The surface covered by this binder was mostly a sheet of strands, rich in aromatic and other nonpolar side chains, with loops at its edges and a short helix alongside. It belongs to our target, a DUF4949 domain-containing protein from unclassified Gammaproteobacteria.

Here is the target: MKLLKLFSLTTSLLLLSHVAFAVQPAPKECPRLSKIKQAGFSHAFPSEGYYFIYQIDDFDTPQTWTFGMTLQAESSAEAKLLATNILNNLNTSPTPSQVIPGFWLCTYMEEDDKGIGATAMTIADDDGSYVGPLQVMQLMKK

And here is the starting minibinder, 84 residues long: SLFEKIKKFLREFSKEVKEELKDKDLTPEEIQREFFIKLMEEAKKKGIFENPDELSEDEKNEIFISILSYMFRVQREIQKEKSQ

This is the structural model for those sequences.
């Protein structure tokens, strides 16, 4: 029965993850780099010689964020190592920027001008009027 | 399928927006902002998202991740070219 409770809790968390972007408050702070570094990277998405290396987590904020970067690499394992090295060198404390209605970005940099950086993104409506289950729903508005 | 149509659109759009933005003196945040603004404009113009119910939840998630992947790729390629 403890295994069934654990399985039920896992199932409930999975259902919540499925609708993770339905309703969440507009961010007032970006995720702390220390929390992002603790979470690390668990995902690699290959795309035409590039890898989008990312993590989805709350990072101790009221929102669910997608944090990541895109790198050229020969494999996903190499891309994760390169991304982890970049993450460890990030040193900025950004403020959330709403680049379009409902899309919030936090851009972290290594402090050089070569443009190597990473971004945390979340979808949040500051008045709660958008209740889409997925980020794509915002892009479907006319 | 709609999913394949959207993937093709994102690939072609990303190439076009990179060429449009590469000669502007934009910060990483400004590149990301312009990418999303132009994405919304082109997707609306072409009606690419008119029938979202044709997409499974897995397909919607992959489209979202693809959008982010292309946005960061465009930003990185533009920044790399400025560093040369």

The binder laid its second and third helices across that surface. However plausible they look, all the structures and binding effects here were computed, not measured.

## Mutant 1: L68E

We begin in helix 3, where L68 rested against target F52, T66 and M121. Under L68E, predicted binding was worse, so the starting design stayed. Glutamate kept F52 and M121 but lost T66, and the binder shifted, giving up hydrogen bonds to target S97 and, through binder S69, to target T70. Burying a charge among nonpolar neighbours was probably costly.

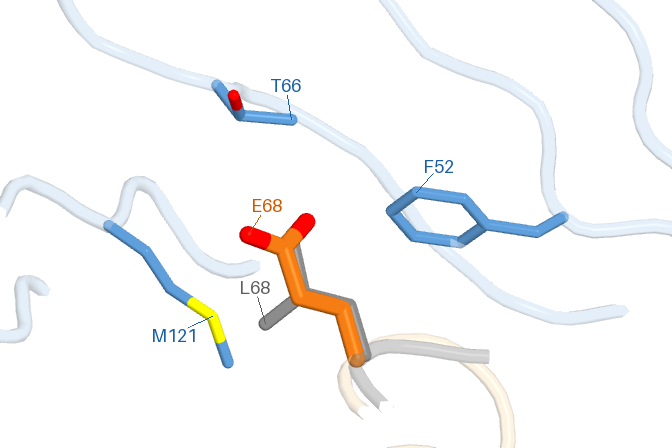
L68E, with the old side chain in gray, the new one in orange, and target F52, T66 and M121 in blue. Throughout, dashed lines are the polar contacts of just the one model drawn; the description keeps to bonds found in a majority of the models.

## Mutant 2: R76Y

Farther along helix 3, R76 touched target L71. With R76Y, the modelled interface was better, making this the best design so far. Tyrosine kept L71 and added target Y50, Q72 and I116, suggesting that a broad ring suited this patch better than a flexible, charged chain.

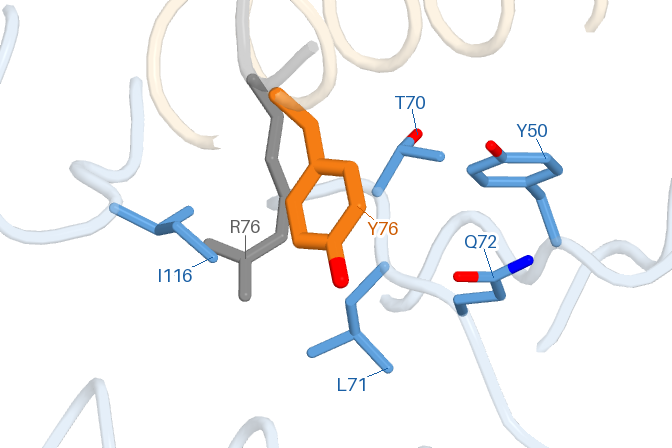
R76Y with target Y50, L71, Q72 and I116.

## Mutant 3: E29L

In helix 2, E29 only grazed target T107. The predicted effect of E29L was neutral, and it was set aside. Leucine settled against target S97 and L105, but those contacts brought no evident benefit.

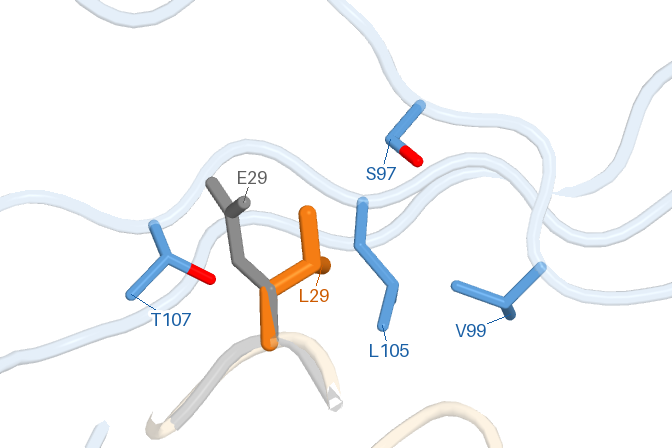
E29L beside target S97, L105 and T107.

## Mutant 4: F36L

Also in helix 2, F36 leaned on target F103. Our model suggested that F36L enhanced recognition, and the substitution was carried forward. Leucine reached both target I100 and F103, perhaps because a smaller, branched side chain fitted there more easily.

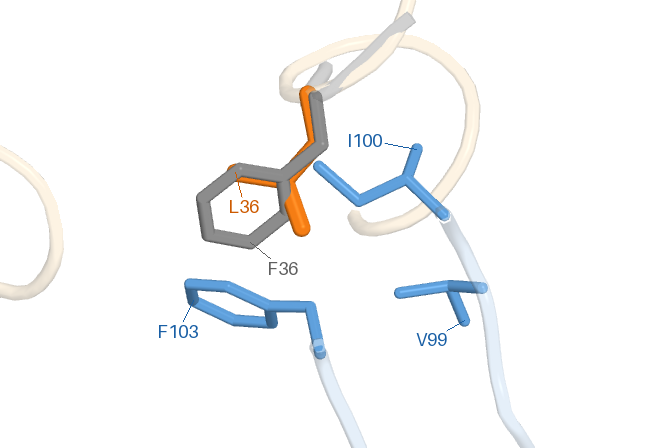
F36L with target V99, I100 and F103.

## Mutant 5: S69Q

S69, in helix 3, lay against target F45 and F52 and made a backbone hydrogen bond with target T70. In terms of predicted binding, S69Q was a large step backward and was dropped. Glutamine kept those contacts and added target S47, so the contacts alone did not explain the loss. Possibly the space was too tight for it.

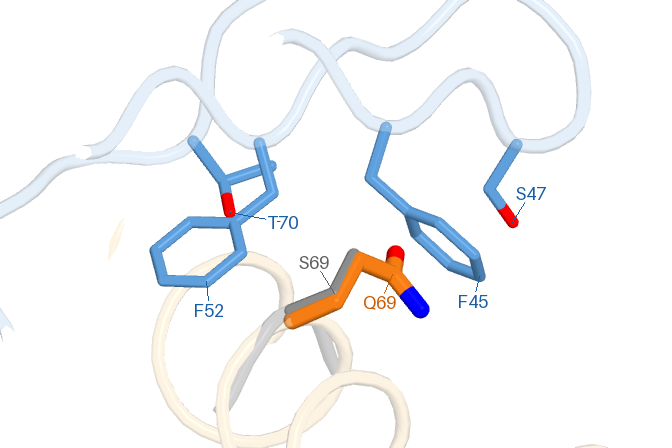
S69Q among target F45, S47, F52 and T70.

## Mutant 6: F64Y

F64, in helix 3, met target M121, I123 and P133. The prediction was that F64Y would leave recognition much as it was, so phenylalanine stayed. Tyrosine added a hydrogen bond to target T66 and contact with V136. That bond may only have repaid the cost of taking the hydroxyl out of water.

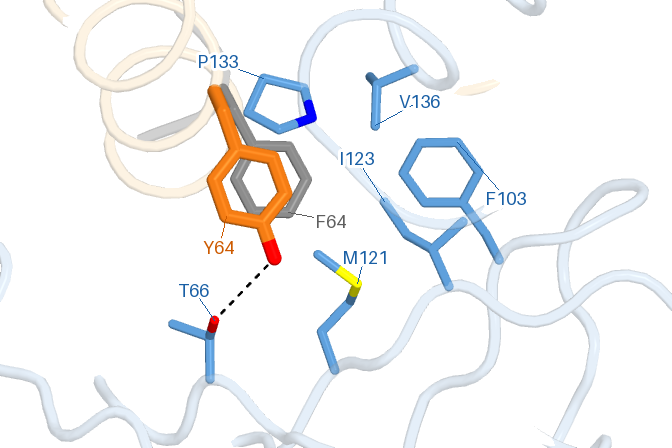
F64Y with target T66, M121, I123, P133 and V136.

## Mutant 7: E29L

In the best design so far, binder E29 now formed a hydrogen bond with target S97. Under E29L, computed binding was essentially unaffected, and glutamate remained. Leucine again met target S97 and L105, apparently an even trade of polar for nonpolar contact.

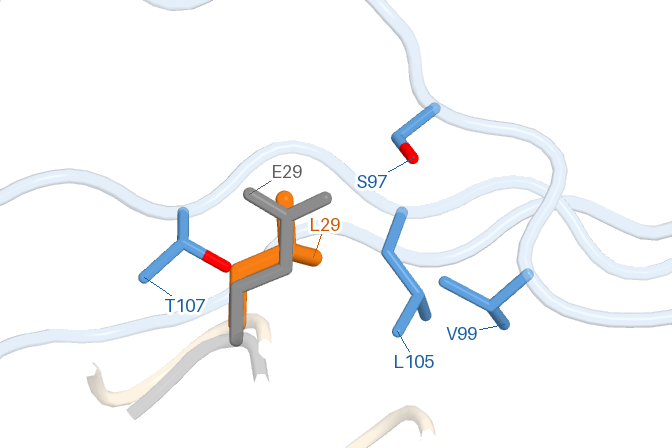
E29L near target S97, V99 and L105.

## Mutant 8: Q32Y

Q32, in helix 2, touched target L105 and hydrogen-bonded to T119. With Q32Y, the modelled interface was about equal to that of the best design so far, which stood. Tyrosine kept L105 but lost the bond, suggesting that this bond was dispensable.

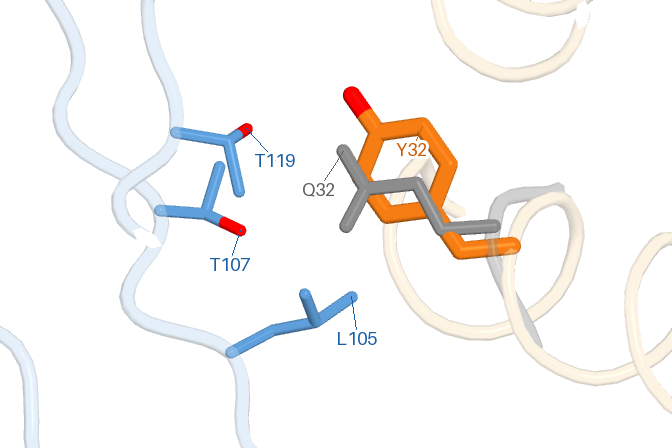
Q32Y with target L105, T107 and T119.

## Mutant 9: P52M

P52, in a binder loop, just brushed target K141. P52M came out neutral for predicted binding and was not kept. Methionine reached target M137, while binder K44 lost target K142 and binder F64 lost target I123. These changes may have cancelled out.

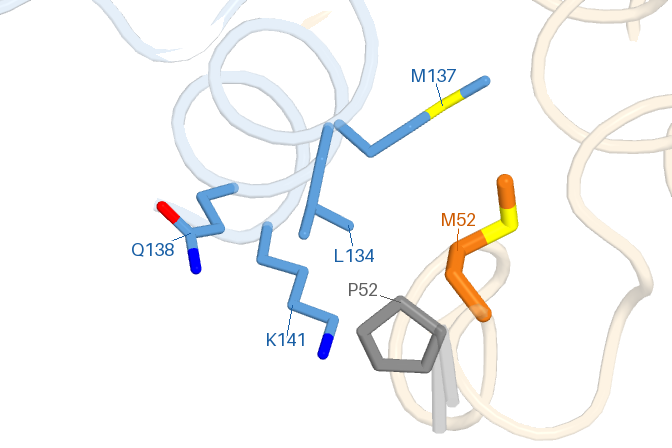
P52M beside target M137 and K141.

## Mutant 10: E29L, M40K and F64Y

Here three substitutions came together. Beforehand, binder E29 hydrogen-bonded to target S97, M40 in helix 2 touched target I100 and M140, and binder F64 met target M121, I123 and P133. Our model suggested that the combination enhanced recognition, and all three were carried forward.

Binder L29 and Y64 made the contacts we saw earlier. K40 lost target I100, kept M140 and hydrogen-bonded to the backbone of K142. Lysine can offer both a nonpolar stem and a polar tip, which may have helped. The other two substitutions had been neutral singly, but M40K was never tested alone, so the credit belongs to the set.

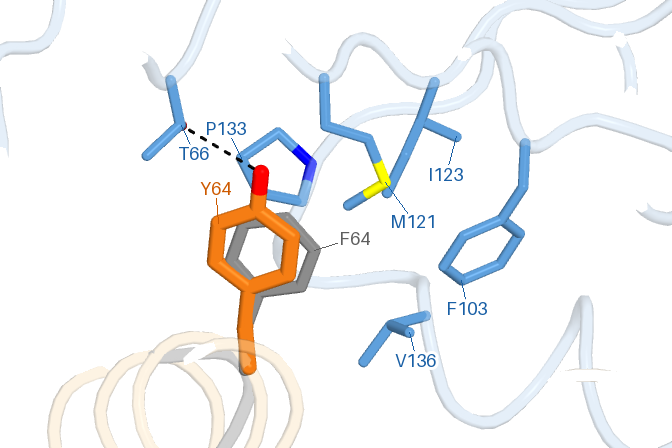
F64Y, one of the three substitutions, with target T66, M121, I123, P133 and V136.

## Mutant 11: K44R

K44, in helix 2, had only glancing contact with target K141. Recognition was expected to continue unaltered with K44R, so lysine stayed. Arginine lay more fully against K141, though bringing two positive side chains together probably offered little.

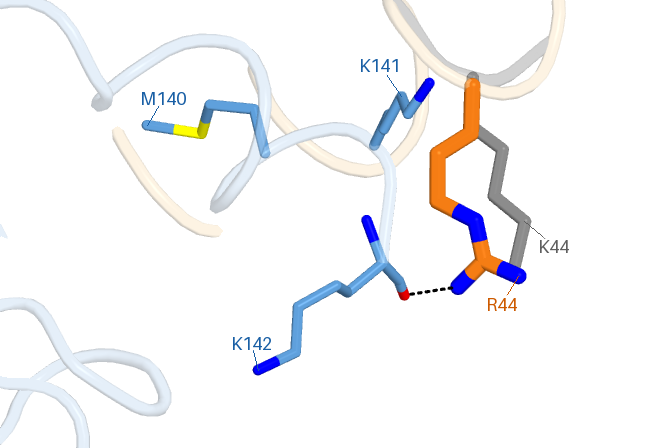
K44R near target M140, K141 and K142.

## Mutant 12: F49L

The binder's loop residue F49 sat on target M137 and M140. Under F49L, predicted binding hardly moved, and phenylalanine remained. Leucine held both methionines, so an aromatic ring seemed unnecessary here.

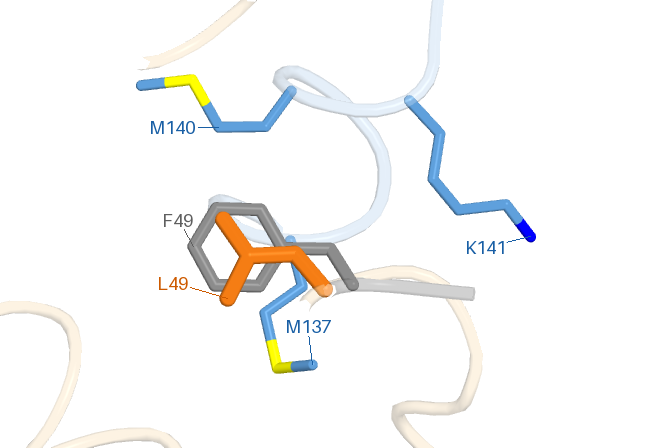
F49L with target M137 and M140.

## Mutant 13: R33V

Back in helix 2, R33 lay against target V99. With R33V, the modelled interface was worse than that of the best design so far, and arginine stayed. Valine still touched V99, as binder L36 now did, but L36 lost target I100 and binder K40 lost its bond to target K142. The cost may therefore have been indirect.

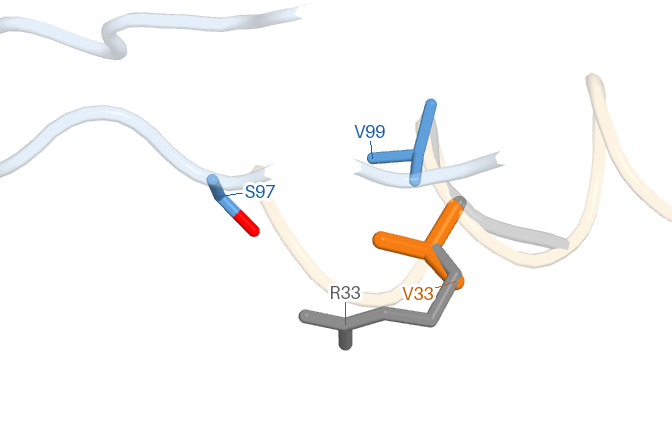
R33V beside target S97 and V99.

## Mutant 14: E50Q

E50, in a binder loop, scarcely reached target K141. The computed effect of E50Q on binding was neutral, and it was left out. Glutamine made equally faint contact, suggesting that the charge mattered little at this edge.

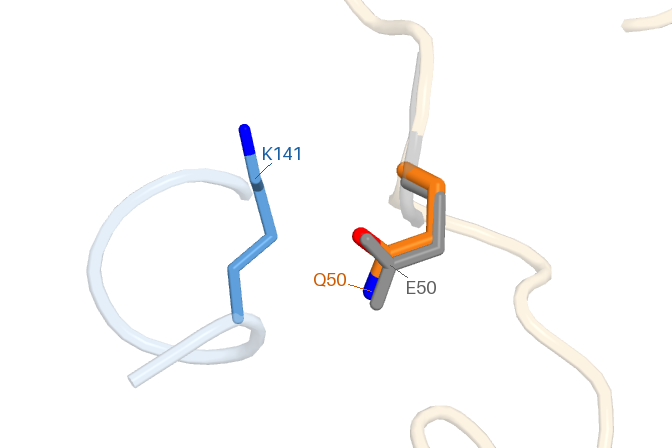
E50Q near target K141.

## Mutant 15: L29Y

Binder L29 rested on target S97 and L105. Our model suggested that L29Y did not affect recognition, so leucine stayed. Tyrosine hydrogen-bonded to S97 and exchanged L105 for target V99. This position seemed to tolerate quite different chemistries.

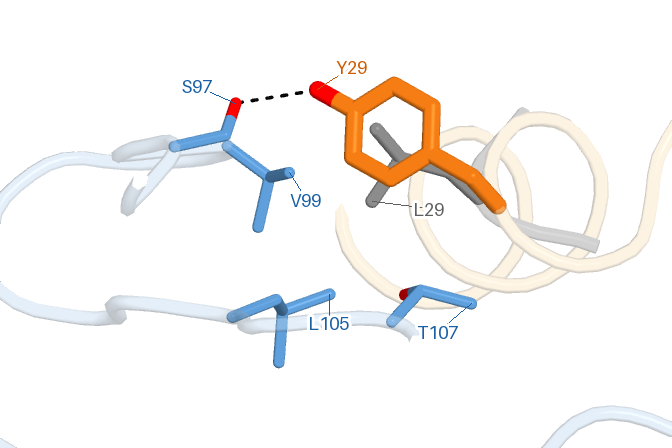
L29Y with target S97, V99 and L105.

## Mutant 16: K60A, L68Y and K80T

All three sites lay in helix 3. K60 touched target L134 and M137, L68 met target F52, T66 and M121, and K80 hydrogen-bonded to target Q72. In terms of predicted binding, the trio was a step backward, and none was kept.

Binder A60 lost target M137, Y68 lost target T66, and T80 had no lasting contact. Binder K40 also lost its bond to target K142. Shortening the lysines or crowding position 68 could each have contributed, and this mutant could not separate them.

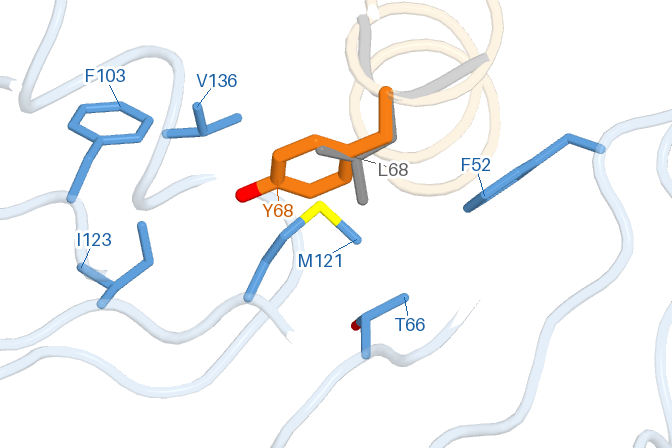
L68Y, one of the three substitutions, with target F52, T66 and M121.

## Mutant 17: N61I

N61, in helix 3, skimmed target L134. The prediction was that recognition would stay about the same with N61I, and asparagine remained. Isoleucine made fuller contact with L134, a reasonable nonpolar pairing that was perhaps too exposed to matter.

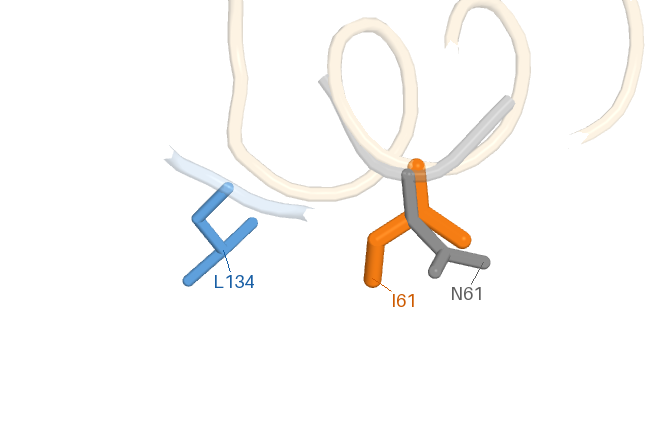
N61I beside target L134.

## Mutant 18: P28F

P28, at the start of helix 2, touched target M109. Under P28F, modelled binding was effectively unchanged, so proline stayed. Phenylalanine spread over target T107, M109, G117 and A118, but binder Q32 lost a hydrogen bond to T107, possibly offsetting the added contact.

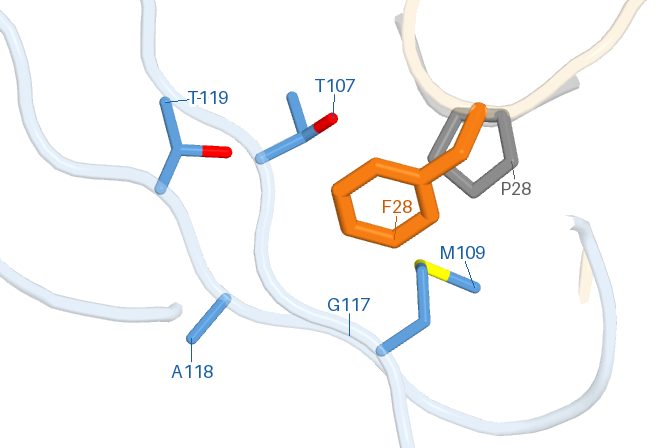
P28F with target T107, M109, G117 and A118.

## What this target wants

The best design overall was mutant 10, carrying E29L, F36L, M40K, F64Y and R76Y. Its predicted binding was far better than that of the start, and its interface was modelled with confidence.

Here is its sequence: SLFEKIKKFLREFSKEVKEELKDKDLTPLEIQREFLIKLKEEAKKKGIFENPDELSEDEKNEIYISILSYMFRVQYEIQKEKSQ

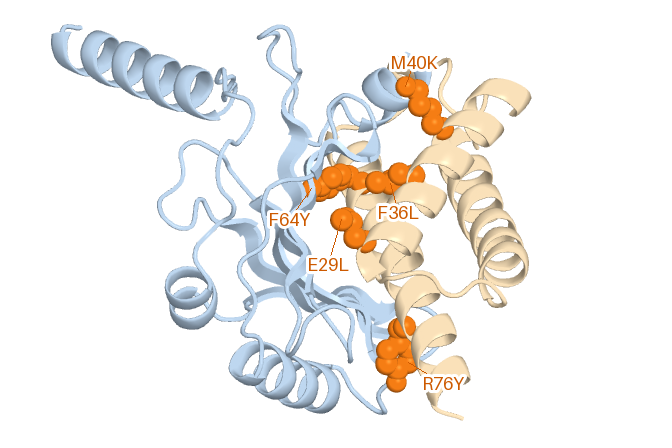
The final complex, with the target in pale blue, the binder in pale orange, and side chains that differ from the start as orange spheres.

So what did the predictions favor? Along binder helix 3, they favored leucine at 68 against target F52 and M121, a small serine at 69 beside target F45 and F52, and tyrosine at 76 near target Y50 and I116. Binder I65 and F72 also covered the sheet, and R73 formed a salt bridge with target E48, though none of these was varied.

In helix 2, they preferred leucine to phenylalanine at 36, and arginine to valine at 33. Lysine at 40 was favored in company with leucine at 29 and tyrosine at 64. Extra contact at binder positions 28, 44, 52 and 61 made little predicted difference.

The predictions argued against a negative charge at 68, against enlarging that residue while shortening the lysines at 60 and 80, and most strongly against replacing the small serine at 69 with the longer glutamine.